# Minibinder design review: a LuxR-related regulator

The target was a LuxR C-terminal-related transcriptional regulator from Sphingomonas aurantiaca.

Target sequence: MRCVRAALIGRDVVTASASRLSPRHRECLRLAYQRRTTKEIARELGIAPGTVATYCSEAVAILNADDRRHAAELFHHWEKPPQKWGALCRGRGRS

Starting minibinder: SRMANRIIALQGRLDEKANAIMRKFNAAKSKKKKLKYLKKLIKAIDRFFAEAEKLAAKLPPELKPMYERNKKILKKEIAEHLEEAREIIAQ

This is the structural model for those sequences.
């Protein structure tokens, strides 16, 4: 039947830290996931580049991530867990 | 834990890559092309587990039982998914 849904590390490991992220942290991480630079994020959000850098640095610390890219990946996969491989196996997922 | 967070990101990358490969598998019109994409998927899965095991060796002890339990479930789900792909090719 089914889709691949299991994760090696449960989402609950990240949920407490991810819940502490402010809306601004989340906006910055979403744009960083899309590979926007600090200056591009600043322009899109209408805030100073130094402020973006501060939000990203705070988010990295909150998530206990290695760097901005890692933090962005963590948040992305926590926020929007796909119906893993099963969503792409729609017609086959009923075998 | 920093190792747990690294494993989470690693699996996110696998899941995205697997979905991309399966889209190509579904779109492929010949059994030969479908087999090519299935082999690519298997290779990606093998590399993923090899790397995940290296990181898991450094997990805090309290997280290791969860990791081992989830690994068994994930491998079973993947094996079933690969078998479905093989059945599609065999049709």
């Amino acid at each position: 039947m089914r889709c691949v849904r299991a994760a090696l590390i449960g989402r609950d490991v990240v949920t407490a830290s991810a819940s502490r992220l402010s809306p601004r942290h989340r906006e910055c991480l979403r744009l960083a996931y899309q590979r926007r630079t600090t200056k591009e994020i600043a322009r899109e959000l209408g805030i100073a580049p130094g402020t973006v850098a501060t939000y990203c640095s705070e988010a990295v610390a909150i998530l206990n991530a290695d760097d901005r890219r890692h933090a962005a990946e963590l948040f992305h996969h926590w926020e929007k867990p796909p119906q893993k491989w099963g969503a792409l196996c729609r017609g086959r997922g009923r075998s | 834990s920093r190792m747990a967070n690294r494993i989470i990101a690693l699996q996110g990358r696998l899941d995205e890559k697997a979905n991309a490969i399966m889209r190509k598998f579904n779109a492929a019109k010949s059994k030969k092309k479908k087999l090519k994409y299935l082999k690519k998927l298997i290779k990606a899965i093998d590399r993923f587990f090899a790397e995940a095991e290296k990181l898991a060796a450094k997990l805090p002890p309290e997280l290791k039982p969860m990791y081992e339990r989830n690994k068994k479930i994930l491998k079973k789900e993947i094996a079933e998914h690969l078998e479905e792909a093989r059945e599609i090719i065999a049709q």

All structures, and all verdicts on whether a mutation strengthened, weakened or maintained binding, came from computation rather than measurement.

## The target's W85 and N-terminal loop

The first candidate combined Q11N in helix 1 with H81L in helix 3, and computed binding went up. Binder Q11 had hydrogen-bonded to the backbone of target A6 and L8. The shorter asparagine kept the bond to L8 and still packed on target A7. Binder L81 retained the histidine's contacts with target V4 and W85 and also reached target R2 and G86. Leucine plausibly suited this largely nonpolar patch, although the gain could not be assigned to either mutation alone. Both were carried forward in what became the current lead.

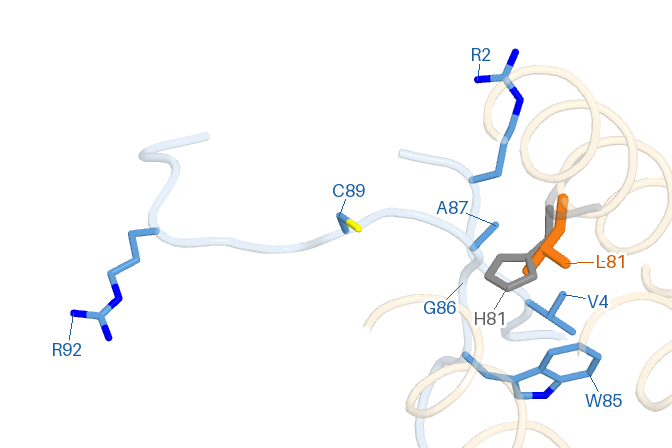
Binder H81L near target R2, V4, W85 and G86, with the old side chain in gray, the new one in orange and target residues in blue. The close-ups each come from a single predicted structure, whose polar contacts are dashed; only those that persist from model to model count as bonds in the text.

A18V, in helix 1, was predicted to be harmless but no more, and the current lead stayed. Valine packed on target W85 just as alanine had. Nearby, binder D15 and L41 lost contact with that tryptophan, while D15 formed a salt bridge with target R5. The extra bulk seemed to rearrange contacts without a net benefit.

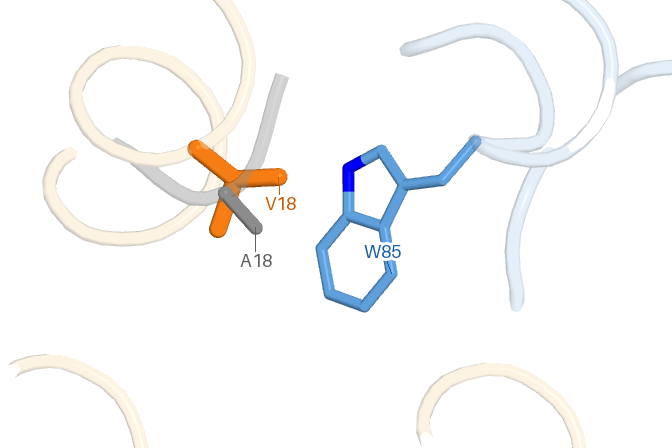
Binder A18V beside target W85.

Pairing R6K with N19L, both in helix 1, was expected to hurt. Binder K6 preserved the arginine's salt bridge to target D66 and added packing on target H70. Binder L19 lay against target W85, as the asparagine had, and also touched target Q83. These contacts offered no clear explanation for the decline, and both mutations were dropped.

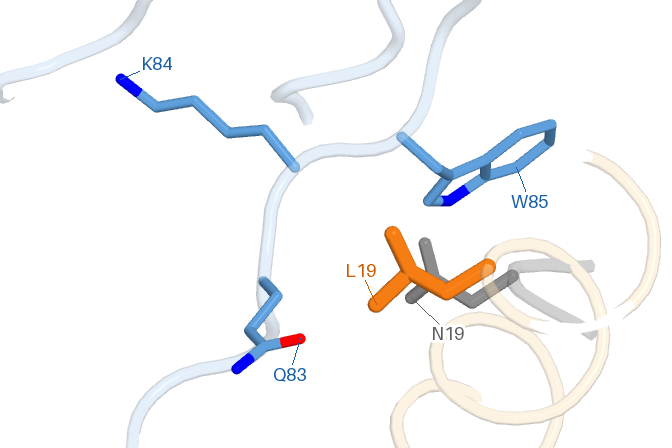
Binder N19L with target Q83, K84 and W85.

L41A, in helix 2, left computed binding about where it was. The leucine had packed on target W85, whereas alanine made no lasting contact with the target. Meanwhile, binder N19 gained a hydrogen bond to the backbone of target K84. This leucine therefore appeared dispensable, though the current lead kept it.

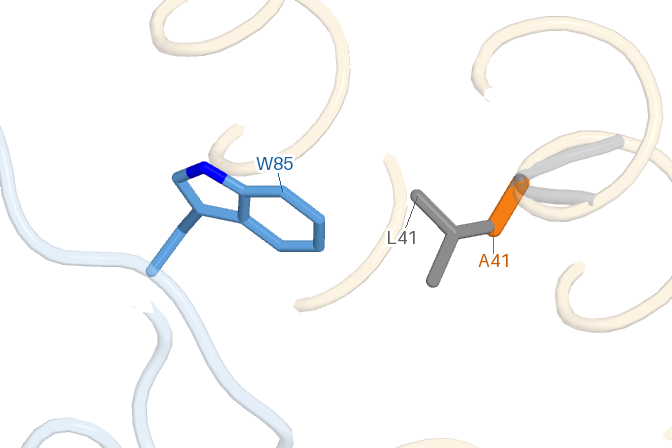
Binder L41A near target W85.

With N11L, computed binding went down sharply. Leucine still packed on target A7, but it had no polar group to continue the asparagine's hydrogen bond to the backbone of target L8. Binder E84 also lost its bond to the backbone of target R2. Loops often leave backbone groups in need of partners, and both glutamine and asparagine had supplied one here. This single mutation suggested that the amide at binder position 11 mattered, and N11 stayed.

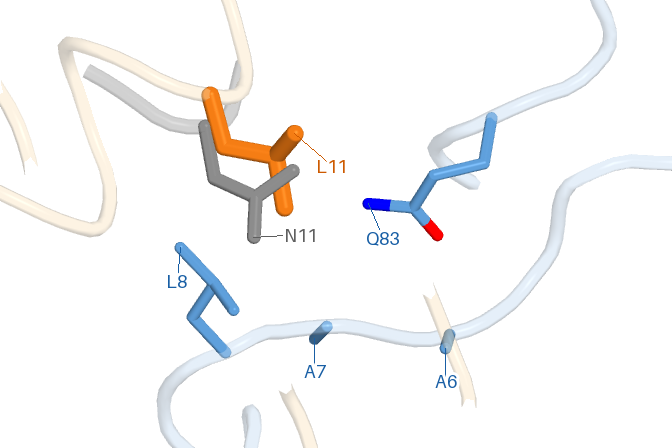
Binder N11L against target A6, A7 and L8.

K34R made no appreciable difference to predicted binding and was not adopted. Neither lysine nor arginine at this helix 2 position held a persistent contact with the target. The swap also preserved the positive charge, so little changed chemically.

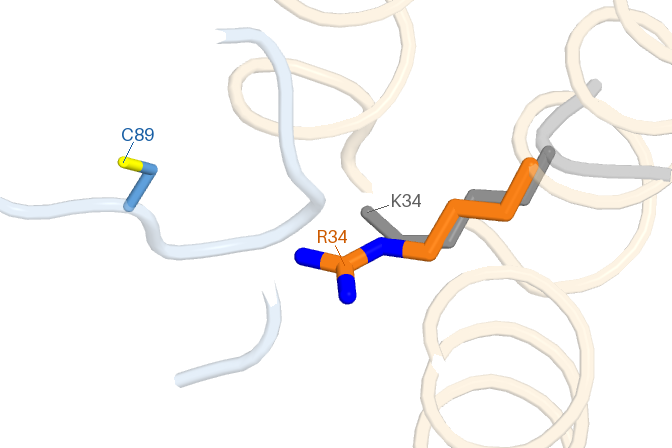
Binder K34R with target C89.

The combination of F25L in helix 1 and L59Y in a binder loop was predicted to be very harmful. Binder F25 had made no regular contact with the target, and L59 had only grazed target I9. The candidate could not be placed on the target reliably, so its new contacts were unknown. Shrinking one side chain and enlarging the other might have disturbed the binder's own packing, but that remained conjecture. It was set aside.

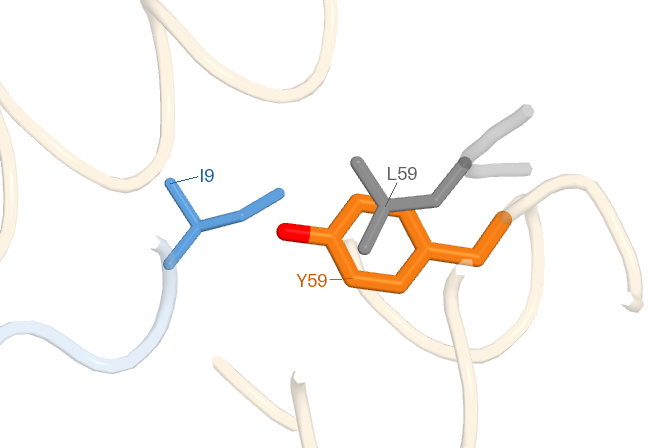
Binder L59Y near target I9.

D15L in helix 1, together with A85S in helix 3, was predicted to diminish binding. Binder D15 had packed on target P82 and W85 and hydrogen-bonded to W85. Leucine packed on target Q83 and W85 but could not form that bond. Binder position 85 had no stable target contact as either alanine or serine. The missing hydrogen bond was the more evident explanation, though the serine could have contributed, and neither mutation was kept.

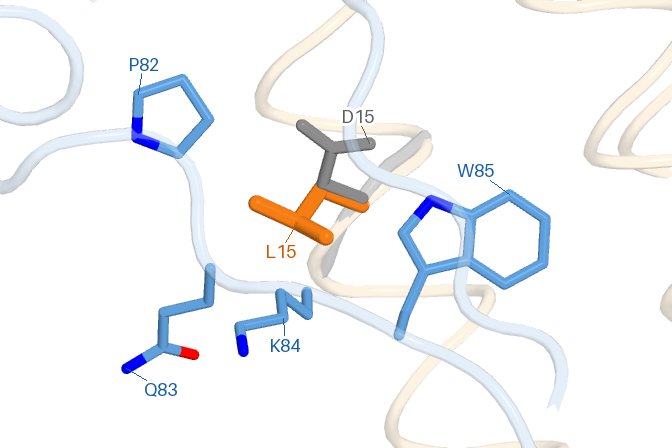
Binder D15L with target P82, Q83, K84 and W85.

## The target's H70–H77 helix and the binder's third helix

Computed binding fell steeply when G12E in helix 1 was combined with L41Q in helix 2. Binder G12 had only brushed target H77, and L41 had packed on target W85. No trustworthy model of the new complex emerged. Since L41A had been tolerated, losing the leucine's contact was unlikely to be the whole cause. Glutamate might have been repelled by nearby target E73, or glutamine might have fitted poorly among nonpolar neighbours. The current lead was unchanged.

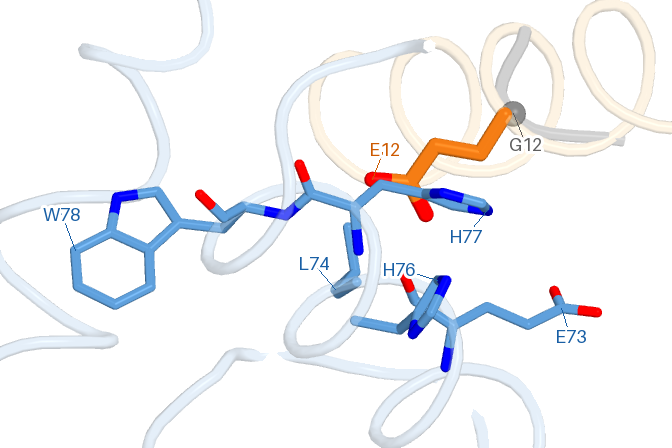
Binder G12E, laid onto the earlier design's pose, with target E73, L74, H76, H77 and W78.

A9T, in helix 1, was predicted to boost binding. Alanine had made only glancing contact with target H70, E73 and L74. Threonine packed on each of them and hydrogen-bonded to H70. Its small branched side chain, carrying both a methyl and a hydroxyl, apparently filled the gap against this helix while giving the histidine a polar partner. With no accompanying mutation, the gain belonged to A9T, and this candidate became the current lead.

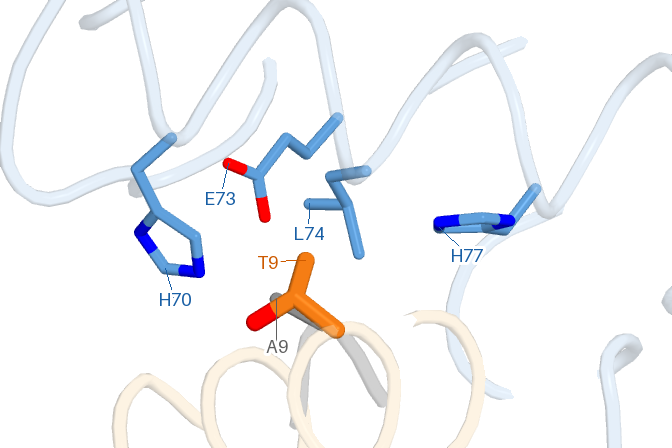
Binder A9T against target H70, E73, L74 and H77.

Shortening a helix 3 side chain with I78V was expected neither to help nor to hurt. Valine maintained the isoleucine's packing on target V4 and W85. Around it, binder M22 gained contact with target W85 and L88, while binder L41 lost contact with W85. The smaller branched residue seemed adequate, but I78 was retained.

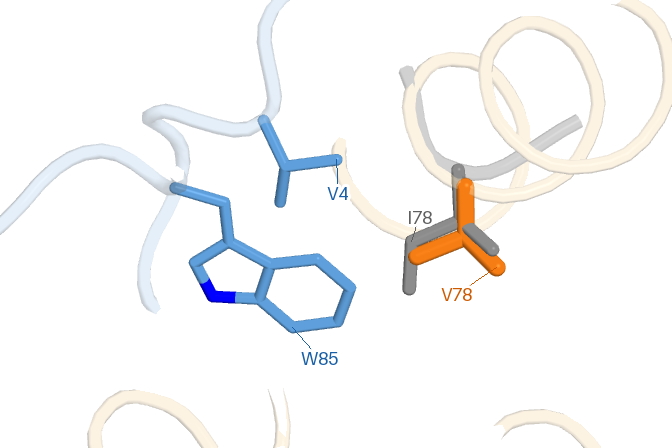
Binder I78V with target V4 and W85.

R13M and A18I, both in helix 1, were together expected to hurt badly. Binder R13 had formed a salt bridge with target E73, and the uncharged methionine found no lasting partner. Binder I18 still packed on target W85, but the hydrogen bond from binder T9 to target H70 disappeared. The loss of these polar links to the target helix was a plausible cause. Isoleucine might also have been too bulky where valine had been tolerated. Both mutations were discarded.

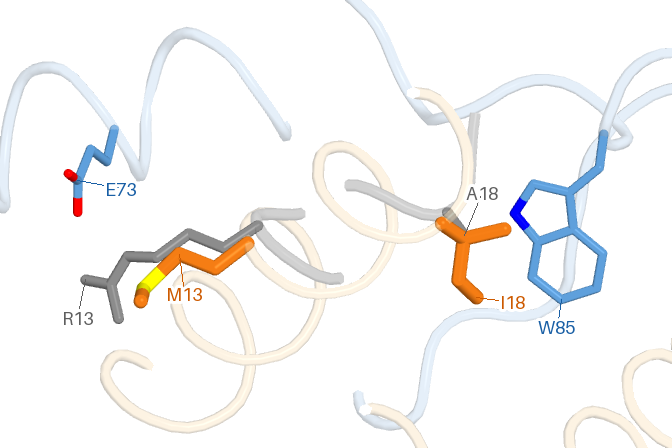
Binder R13M and A18I with target E73 and W85.

A candidate carrying L59M in the binder loop and I78L in helix 3 lowered computed binding and was not pursued. Methionine packed on target I9, which the leucine had scarcely reached, and binder L78 kept the contacts with target V4 and W85. The contacts did not account for the result. Leucine branches farther from the backbone than isoleucine or valine and may have fitted less well, but its effect was not isolated.

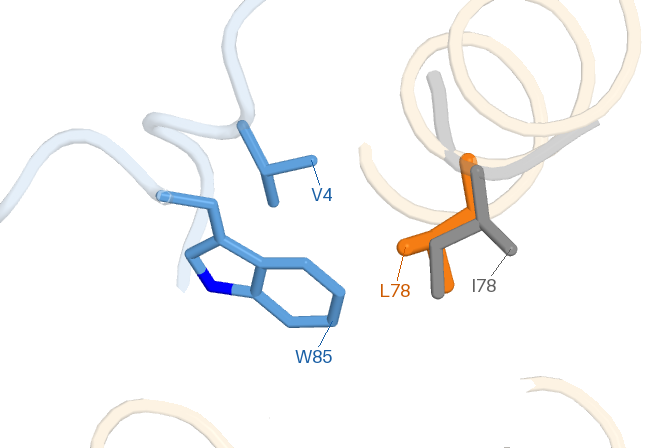
Binder I78L with target V4 and W85.

L59Y, this time with L74I in helix 3, was predicted to diminish binding greatly. Binder Y59 packed on target I9. Binder I74 kept the leucine's contacts with target A6 and L8 and added A7, while binder L81 lost contact with target V4. The altered branching may have shifted helix 3 along the target loop. However, both candidates containing L59Y had fared very poorly in the predictions, so the tyrosine was also suspect. The current lead stood.

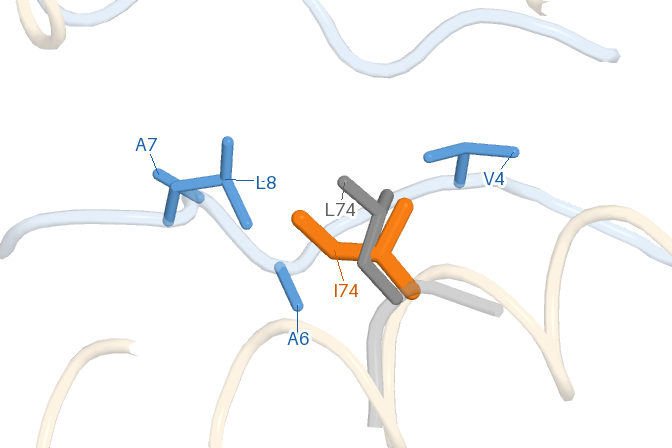
Binder L74I along target V4, A6, A7 and L8.

## The target's N64–D66 loop, L8 and H77

R2Y, at the start of helix 1, was predicted to be harmful. Binder R2 had hydrogen-bonded to target N64 and formed a salt bridge with target D66. Tyrosine packed on D66 and hydrogen-bonded to it, but gave up both the charge pairing and the link to N64. Binder N5 and T9 also lost their hydrogen bonds to target H70. A long, positively charged side chain appeared to secure this end of the helix better, and the arginine stayed.

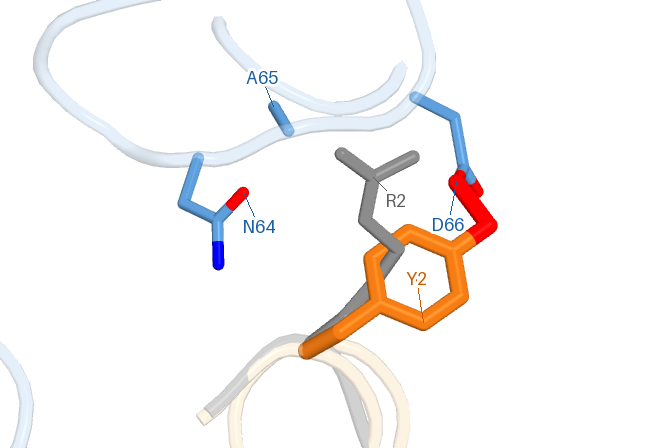
Binder R2Y with target N64, A65 and D66.

Introducing E16D in helix 1 and F48H in helix 2 caused a large drop in computed binding. Binder E16 had hydrogen-bonded to target Y33, and binder F48 had packed on target L8. The modelled complex was too uncertain to show what replaced those contacts. Aspartate might have been too short to reach the tyrosine, and the more polar histidine might have been a poor neighbour for the leucine. Neither was carried forward.

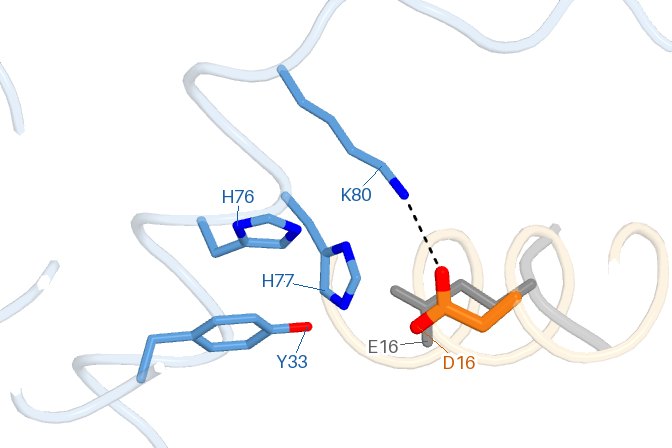
Binder E16D with target Y33, H76, H77 and K80.

A52G in helix 2 plus L74E in helix 3 was expected to hurt severely. Binder position 52 only skimmed target L8, before and after. Binder E74 hydrogen-bonded to the backbone of target R5 and still packed on target A6, but lost the leucine's contact with target L8. The bond from binder T9 to target H70 vanished too. A charge in this nonpolar patch was probably costly, and glycine could also have loosened helix 2. The candidate was rejected.

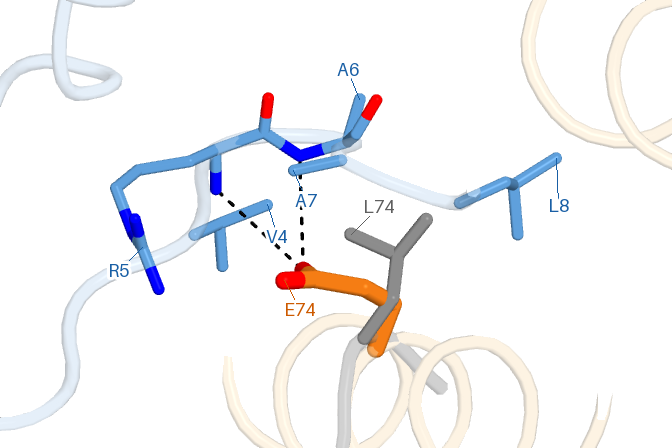
Binder L74E along target V4, R5, A6, A7 and L8.

Computed binding went down with R2H and G12M, both in helix 1, so the current lead remained. Binder H2 packed on target N64 and hydrogen-bonded to its backbone, but lacked the arginine's salt bridge to target D66. Binder M12 packed on target E73 and H77, where glycine had hardly made contact. The decline was consistent with the salt bridge lost in R2Y, leaving it unclear whether methionine itself helped or hurt.

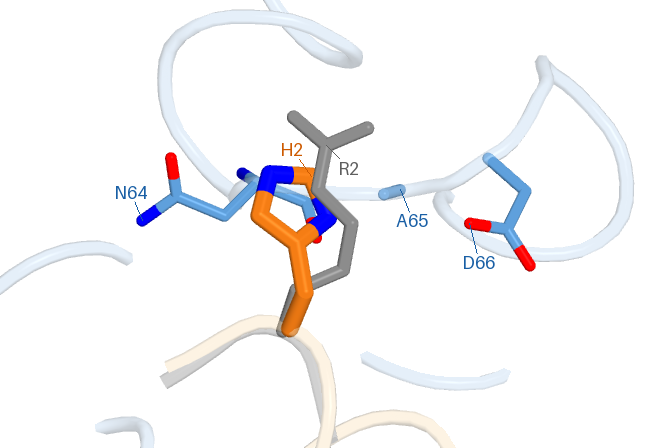
Binder R2H with target N64, A65 and D66.

G12A in helix 1, combined with K71T in helix 3, was predicted to be helpful. Alanine turned the glycine's marginal contact with target H77 into packing, while threonine largely gave up the lysine's contact with target L8. Binder R2 also gained contact with target A65. A methyl group plausibly filled a small space, and alanine generally stabilizes helices better than glycine, although the threonine's share of the gain was unknown. Both mutations entered the current lead.

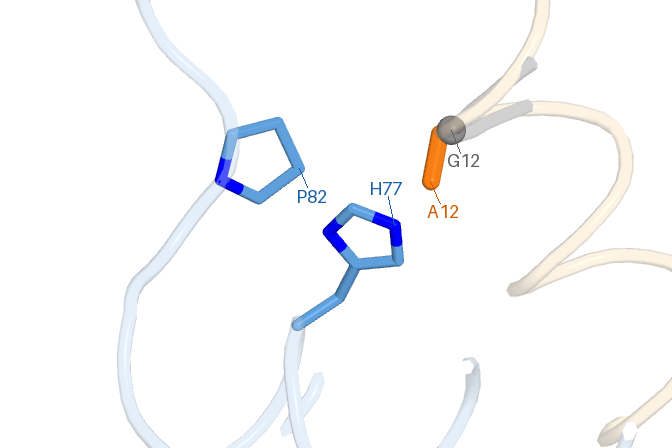
Binder G12A with target H77 and P82.

## The assembled interface

That last candidate was the best overall. It carried A9T, Q11N, G12A, K71T and H81L, had a confidently modelled interface, and was predicted to bind far better than the starting design.

Final minibinder: SRMANRIITLNARLDEKANAIMRKFNAAKSKKKKLKYLKKLIKAIDRFFAEAEKLAAKLPPELKPMYERNTKILKKEIAELLEEAREIIAQ

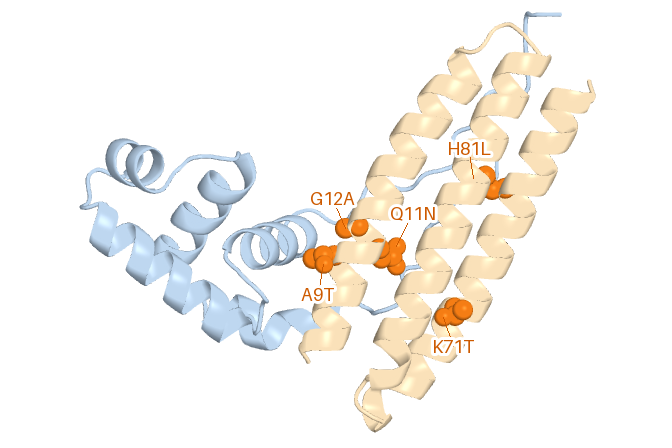
The whole final complex, with the target in pale blue, the binder in pale orange and the side chains that differ from the start as orange spheres.

Along the target's N-terminal loop, the predictions favored backbone hydrogen bonds surrounded by nonpolar packing. Binder N11, N70 and E77 bonded to the backbone, while binder I7, I8, F48, Y67 and L74 packed around target L8 and I9. The amide at binder position 11 had the clearest support, since leucine there was predicted to be very harmful.

Around target W85, they favored aliphatic side chains at binder positions 45, 78 and 81, with D15 supplying a hydrogen bond. Valine was tolerated at binder positions 18 and 78, as was alanine at 41.

Against the target's H70–H77 helix, they favored small residues that fitted closely: threonine at binder position 9 and, less certainly, alanine at 12. Binder R2 and R6 paired with target D66, and binder R13 with target E73. Every candidate that replaced one of these arginines lost computed binding, though only R2 was tested alone.

Above all, the predictions argued against trading a hydrogen bond or salt bridge for more bulk. On the weaker evidence of paired mutations, they also discouraged tyrosine at binder position 59, glutamate at 12, and replacing binder F48 or L74 beside target L8.